# Mutating a nanobody against a helix-turn-helix DNA binding domain protein

The target, a helix-turn-helix DNA binding domain protein or one domain of it: MSDTARHPSTQHLLDLFEYEHLPEPLQAVSMPFSTLAHALADQLGDGVEMTVGLRKLLESKDAMVRHAVIQRRARGASE

The starting nanobody: QVQLQESGGGLVQAGGSLRLSCAASGTIPSINQTGWYRQAPGKEREFVAAILFDWITNYADSVKGRFTISRDNAKNTVYLQMNSLKPEDTAVYYCAVFVIPDTTGLPAIYWGQGTQVTVSS

In silico complex, binder last:
């Protein structure tokens, strides 16, 4: 069964992994999280723990993107 | 730097198949991900498929079940097998490699030049 049967709460979370609007260096950090999130949702299916897992993965993605921003500012400042 | 060479595009009748290749060369960081994107005339570029490592895959809804992405690590080449092609699949297809460097480099995206896929009805 394909993606069209996906629970709305799962789809809402997956939409938050969209990365194409970000500056390219941040896209490179964010995209692996999107690929993993979609693959897990497709393969494991919906459920309460899927929602929990995607929220935690989203938090990790956000933290890693913030880390990349901080590193870029530090590198730019030291130039 | 990563250099990409796309191949495999062309003209095909509806219902046919094509296999695109994206060969990567140069200094390739160990953390990298390849995606395929496409852009039809007058439309914004859209995501088609992505592969993380050699087995974690994601597909746009419009191509699920028809397209398969795979990776040959020995050749640093990613493939997009396109089956049951439709006229709406007509576009320039681009591969992109998203990299996180192993050292002090910055995350980046490298884009291929694009390969035309035309599906006639």
């Amino acid at each position: 069964m394909s993606d069209t049967a996906r629970h709305p709460s799962t789809q809402h979370l997956l939409d938050l992994f969209e990365y194409e609007h970000l500056p390219e260096p941040l896209q490179a950090v964010s995209m692996p999280f999107s690929t993993l999130a979609h693959a897990l949702a497709d393969q494991l299916g919906d459920g309460v723990e899927m929602t929990v897992g995607l929220r935690k993965l989203l938090e990790s993605k956000d933290a890693m993107v913030r880390h990349a921003v901080i590193q870029r500012r530090a590198r730019g400042a030291s130039e | 730097q990563v250099q990409l060479q796309e191949s495999g595009g062309g003209l095909v009748q509806a219902g046919g198949s094509l296999r695109l290749s994206c060969a990567a060369s140069g200094t390739i960081p160990s953390i990298n991900q390849t995606g395929w994107y496409r852009q039809a005339p007058g439309k914004e570029r859209e995501f088609v498929a992505a592969i993380l490592f050699d087995w974690i895959t994601n597909y746009a809804d419009s191509v699920k079940g028809r397209f398969t992405i795979s990776r040959d690590n020995a050749k640093n080449t990613v493939y997009l097998q396109m089956n049951s092609l439709k006229p709406e699949d007509t576009a320039v297809y681009y591969c992109a490699v998203f990299v996180i460097p192993d050292t002090t480099g910055l995350p980046a995206i490298y884009w291929g030049q694009g390969t035309q896929v035309t599906v006639s009805s």

The site is mostly helical, with a nonpolar stretch (target P25, A28, V29, M31 and P32) among more polar residues such as Y19, E24, T35 and R75. The nanobody meets it with all three CDR loops and part of its framework. Numbering is sequential along each chain.

All structures and binding outcomes here are computed, not measured. Each mutant is made from and compared with the incumbent, the best design so far.

## T to S at position 104

Problem: In CDR3, T104 makes a backbone hydrogen bond with target R75. Which way does serine push binding?

Solution: Predicted binding stays put, as does the incumbent. S104 only grazes R75, and binder L52 leaves target T35, apparently at little cost.

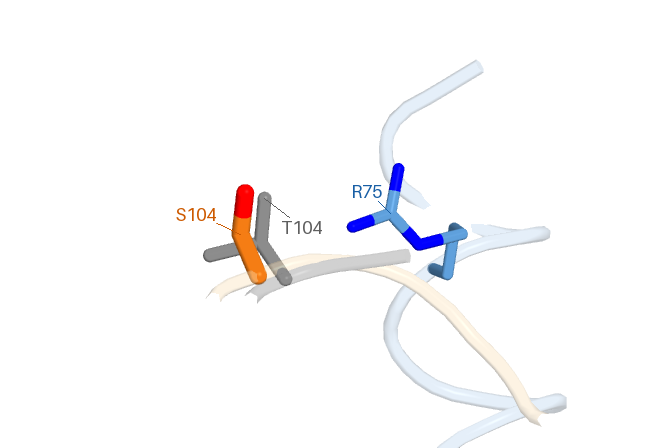
T to S at position 104 beside target R75, with the old side chain gray, the new one orange and target residues blue. Only one of the repeated predictions is pictured each time, with dashes for its possible hydrogen bonds; the text goes by what most predictions agree on, which may be fewer bonds.

## Q to Y at position 33, L to T at position 52

Problem: CDR1's Q33 touches target M31 and hydrogen-bonds to T35, while CDR2's L52 rests on target P32 and T35. How do these mutations affect binding?

Solution: Predicted binding suffers badly. No reliable pose emerges, and neither mutation can be blamed alone.

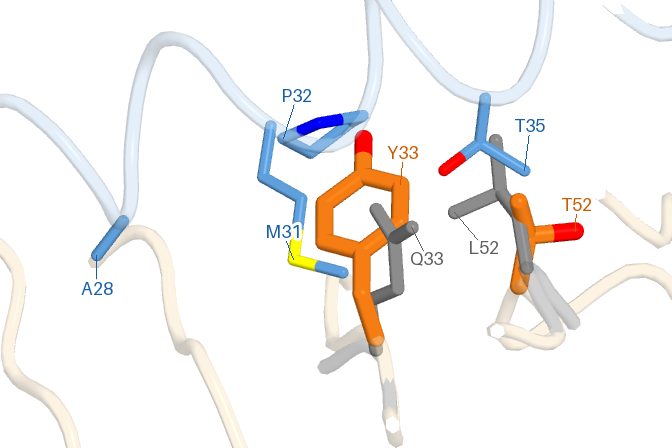
Q to Y at position 33 and L to T at position 52, overlaid on the earlier pose, with target A28, M31, P32 and T35.

## G to R at position 105

Problem: CDR3's G105 brushes target R75. Would the arginine mutant bind better or worse?

Solution: Neither, by prediction, so glycine stays. R105 also only brushes R75. Binder Q33 gains contact with target P32, while hydrogen bonds to target T35 and R75 disappear.

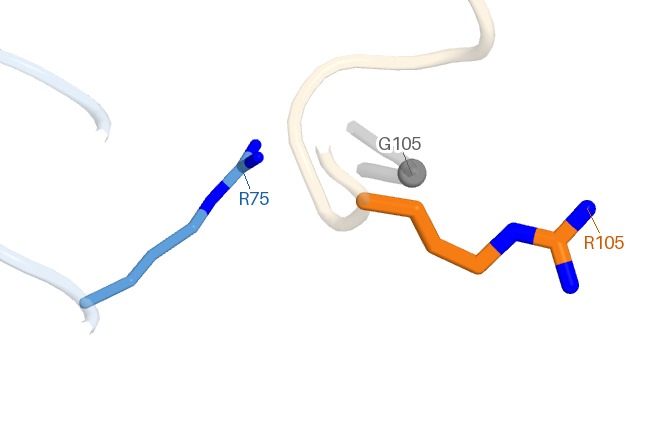
G to R at position 105, with target R75.

## I to F at position 31

Problem: CDR1's I31 has no consistent target contact. Is phenylalanine a gain, a loss or neutral?

Solution: A predicted gain, and it is carried forward. F31 settles against target P32, probably because its broad aromatic face suits the proline ring.

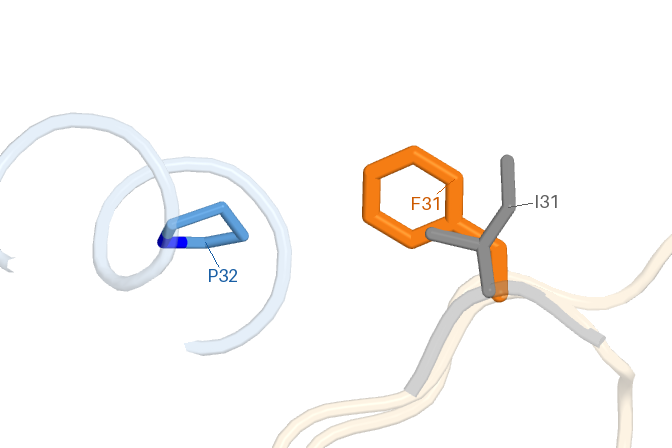
I to F at position 31, with target P32.

## F to P at position 98

Problem: CDR3's F98 lies against target Y19, Q27, A28 and M31. Where does proline send binding?

Solution: Predicted binding hardly moves, and F98 stays. P98 reaches only A28 and M31, and binder L52 loses target P32. Binder I109 picks up target A28 and M31, which may compensate.

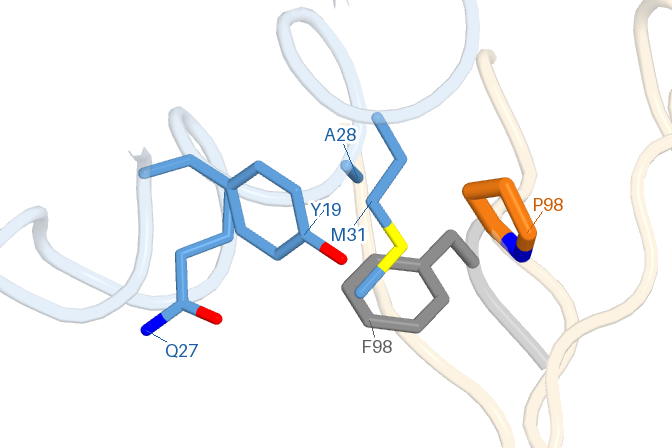
F to P at position 98, with target Y19, Q27, A28 and M31.

## I to V at position 109

Problem: CDR3's I109 contacts target E24 and Q27. What is valine's effect?

Solution: Favourable: predicted binding improves, giving a new incumbent. V109 keeps only E24, while binder I100 now meets target A28. The shorter side chain may let the loop settle closer.

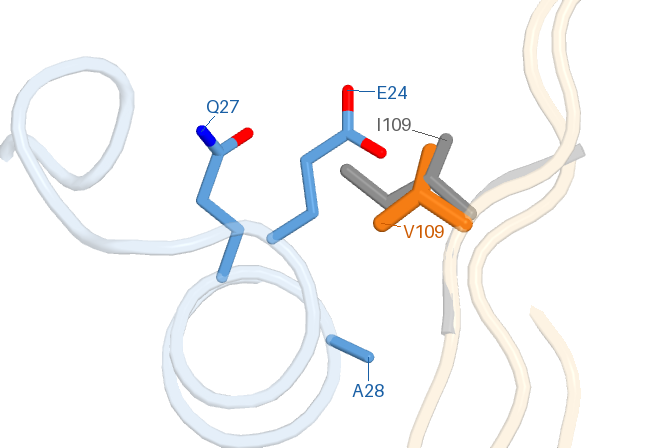
I to V at position 109, with target E24, Q27 and A28.

## I to K at position 100

Problem: CDR3's I100 now rests on target A28. Would the lysine mutant bind better or worse?

Solution: Far worse, by prediction, with no dependable pose. A charge is probably costly to bury against this nonpolar patch.

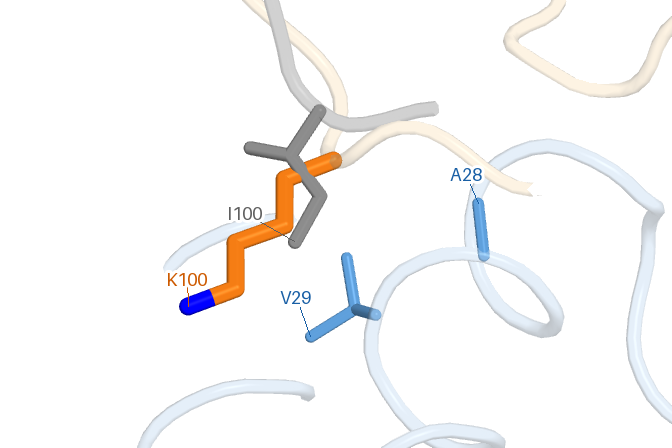
I to K at position 100, with target A28 and V29.

## V to A at position 99, I to S at position 100

Problem: In CDR3, V99 skims target A28 and I100 presses against it. Is this pair of mutations a gain, a loss or neutral?

Solution: A large predicted loss. A99 still skims A28, but S100 holds no lasting contact. Lost nonpolar packing would fit the lysine result, though position 99 may contribute.

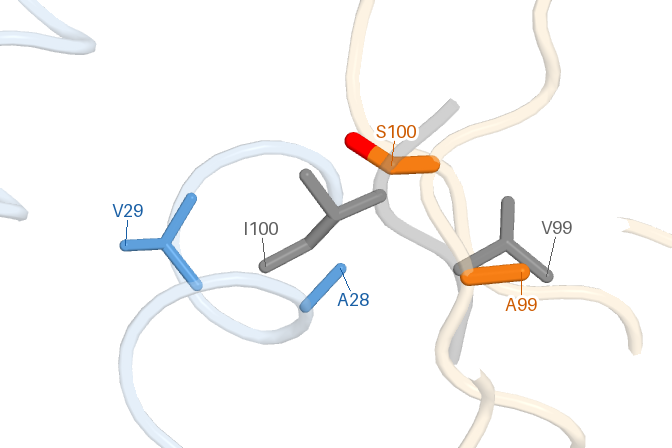
V to A at position 99 and I to S at position 100, with target A28 and V29.

## F to H at position 31

Problem: CDR1's F31 sits on target P32. In which direction does histidine push binding?

Solution: Downward, in the prediction. H31 makes no stable contact, and binder Q33 loses its hydrogen bond to target T35. A smaller, more polar ring seems a poorer partner for proline.

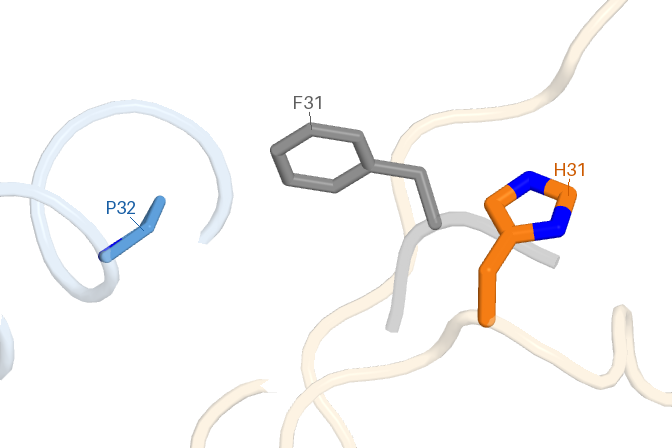
F to H at position 31, with target P32.

## F to R at position 98

Problem: Binder F98 spans target Y19, Q27, A28 and M31. What does arginine do to binding?

Solution: Predicted binding suffers heavily, and no trustworthy pose is found. The charge probably sits poorly by target A28 and M31.

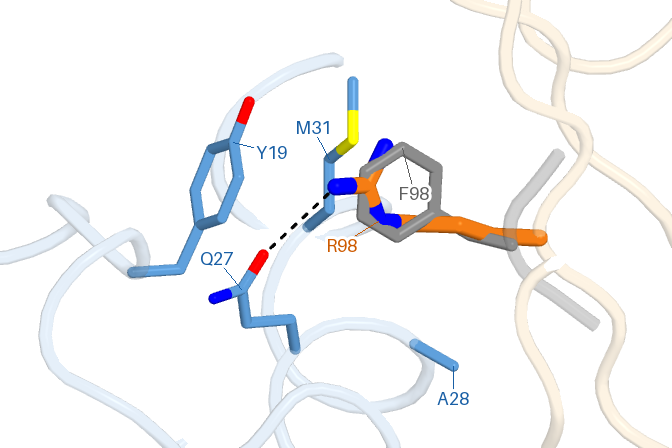
F to R at position 98, with target Y19, Q27, A28 and M31.

## A to H at position 50, F to S at position 98

Problem: CDR2's A50 lightly touches target M31 and T35, and binder F98 covers target Y19, Q27, A28 and M31. Would this mutant bind better or worse?

Solution: It is predicted to bind worse. H50 leans on target Y19 and hydrogen-bonds to it and T35. S98 keeps only target A28 and M31, and framework Y37 loses target E20. The two mutations' effects cannot be separated.

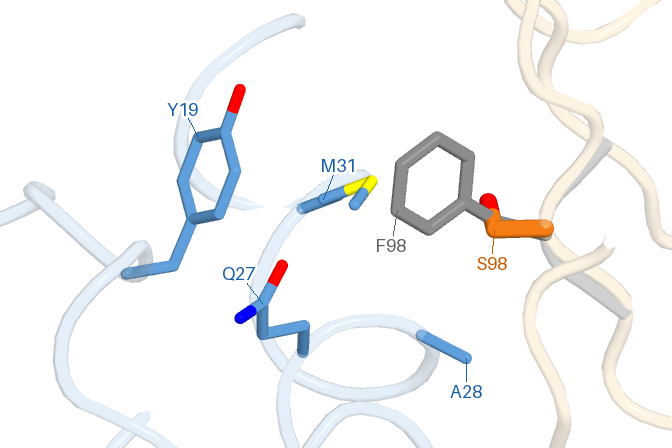
F to S at position 98, with target Y19, Q27, A28 and M31.

## G to L at position 105, P to E at position 107

Problem: In CDR3, G105 grazes target R75 and P107 nestles against target P25 and V29. Gain, loss or neutral?

Solution: A large predicted loss. L105 finds no steady partner, and E107 lies near target E24. Binder L106 loses target R75, though binder A108 gains target P25. Charge repulsion and lost proline packing are plausible causes, but neither mutation is tested alone.

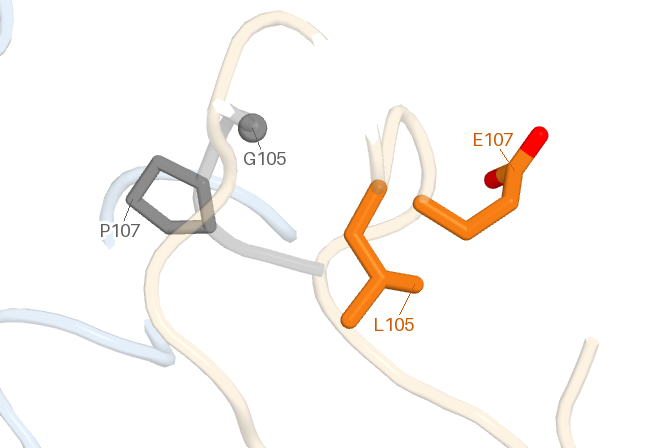
G to L at position 105 and P to E at position 107, with the old binder overlaid on the new pose.

## I to W at position 56, G to E at position 105

Problem: CDR2's I56 contacts target L36, and CDR3's G105 just reaches target R75. Which way does binding move?

Solution: Sharply downward, by prediction. Without a credible pose, contacts cannot tell us whether bulk, charge or both are responsible.

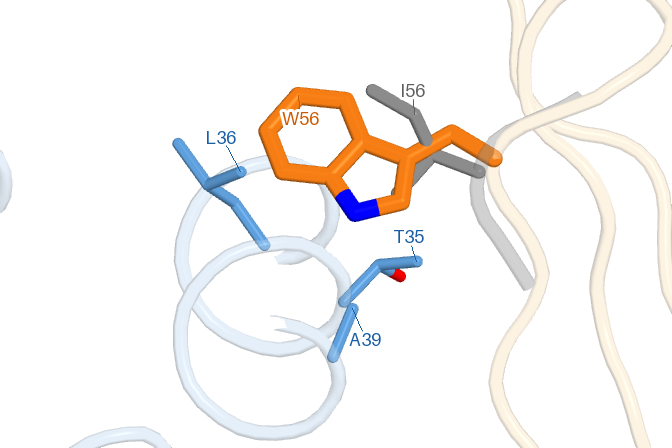
I to W at position 56, overlaid on the earlier pose, with target T35, L36 and A39.

## F to L at position 98

Problem: Binder F98 lays its ring across target Y19, Q27, A28 and M31. How does leucine affect binding?

Solution: Predicted binding falls steeply. L98 touches target A28, M31 and P32. CDR3 contacts shift: P107 and V109 gain target A28 while binder I100 loses it, and binder P107 leaves target P25. Proline also gives up target Y19 and Q27, without penalty, so these wider shifts may matter more.

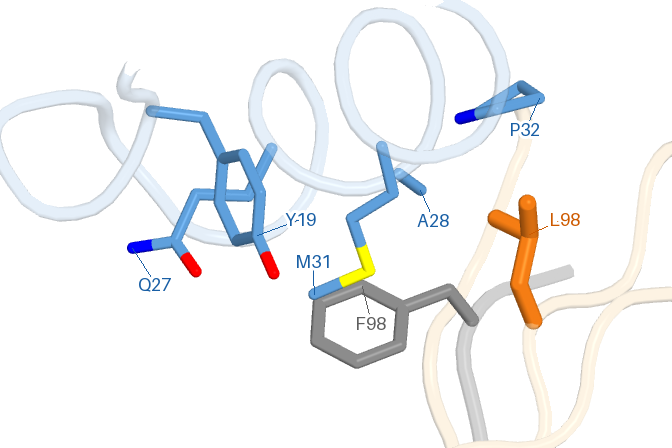
F to L at position 98, with target Y19, Q27, A28, M31 and P32.

## W to T at position 55, L to S at position 106

Problem: CDR2's W55 has no regular target contact, and CDR3's L106 leans on target R75. Would this mutant bind better or worse?

Solution: Better, by prediction, and it becomes the incumbent. T55 also lacks a steady contact, while S106 hydrogen-bonds to R75. A hydroxyl may suit arginine's polar tip, but either mutation could supply the gain.

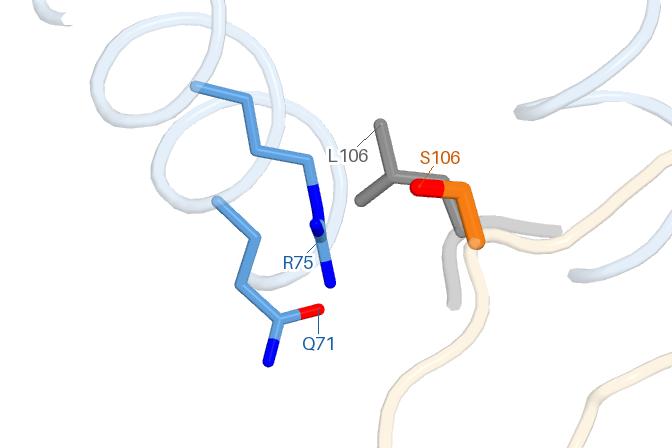
L to S at position 106, with target Q71 and R75.

## Q to R at position 33, T to Y at position 34

Problem: In CDR1, Q33 contacts target M31 and hydrogen-bonds to T35, while binder T34 only brushes M31. Gain, loss or neutral?

Solution: A large predicted loss, with no convincing pose. Larger side chains may crowd the helix, though their separate roles are unknown.

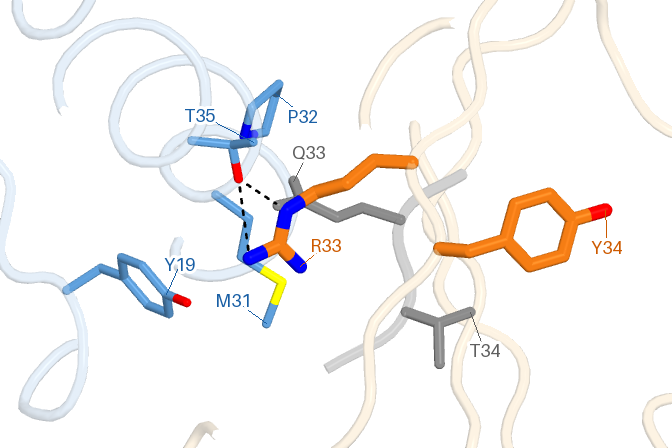
Q to R at position 33 and T to Y at position 34, with target Y19, M31, P32 and T35.

## What this target wants from a binder

The best design carries I to F at position 31, W to T at position 55, L to S at position 106 and I to V at position 109. It is predicted to bind far better than the start, with a confidently modelled interface.

Its sequence: QVQLQESGGGLVQAGGSLRLSCAASGTIPSFNQTGWYRQAPGKEREFVAAILFDTITNYADSVKGRFTISRDNAKNTVYLQMNSLKPEDTAVYYCAVFVIPDTTGSPAVYWGQGTQVTVSS

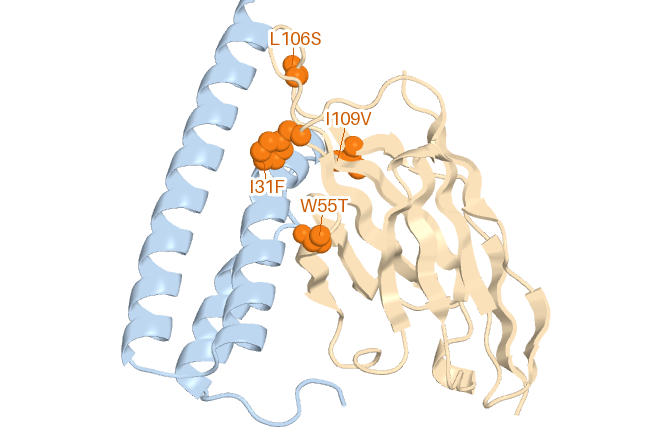
The final complex, target pale blue and binder pale orange, with side chains that differ from the start as orange spheres.

The predictions favour nonpolar side chains along the target's nonpolar stretch: binder F31 and L52 on target P32, binder I100 on target A28 and V29, and binder P107 on target P25 and V29. Binder F98 spans target Y19, Q27, A28 and M31, and only proline matches it among the replacements tried. At binder position 109, valine is preferred to the larger isoleucine.

Polar contacts complete the modelled interface. Binder Q33, Y37, S106 and W111 hydrogen-bond to target T35, Y19, R75 and E24 respectively, and binder K64 forms a salt bridge with target D42.

The predictions disfavour positive charge at binder positions 98 and 100, leucine at 98 and histidine at 31. Bulkier residues at 33 or 56, serine at 100 and glutamate at 107 also look risky, though that evidence comes only from paired mutations.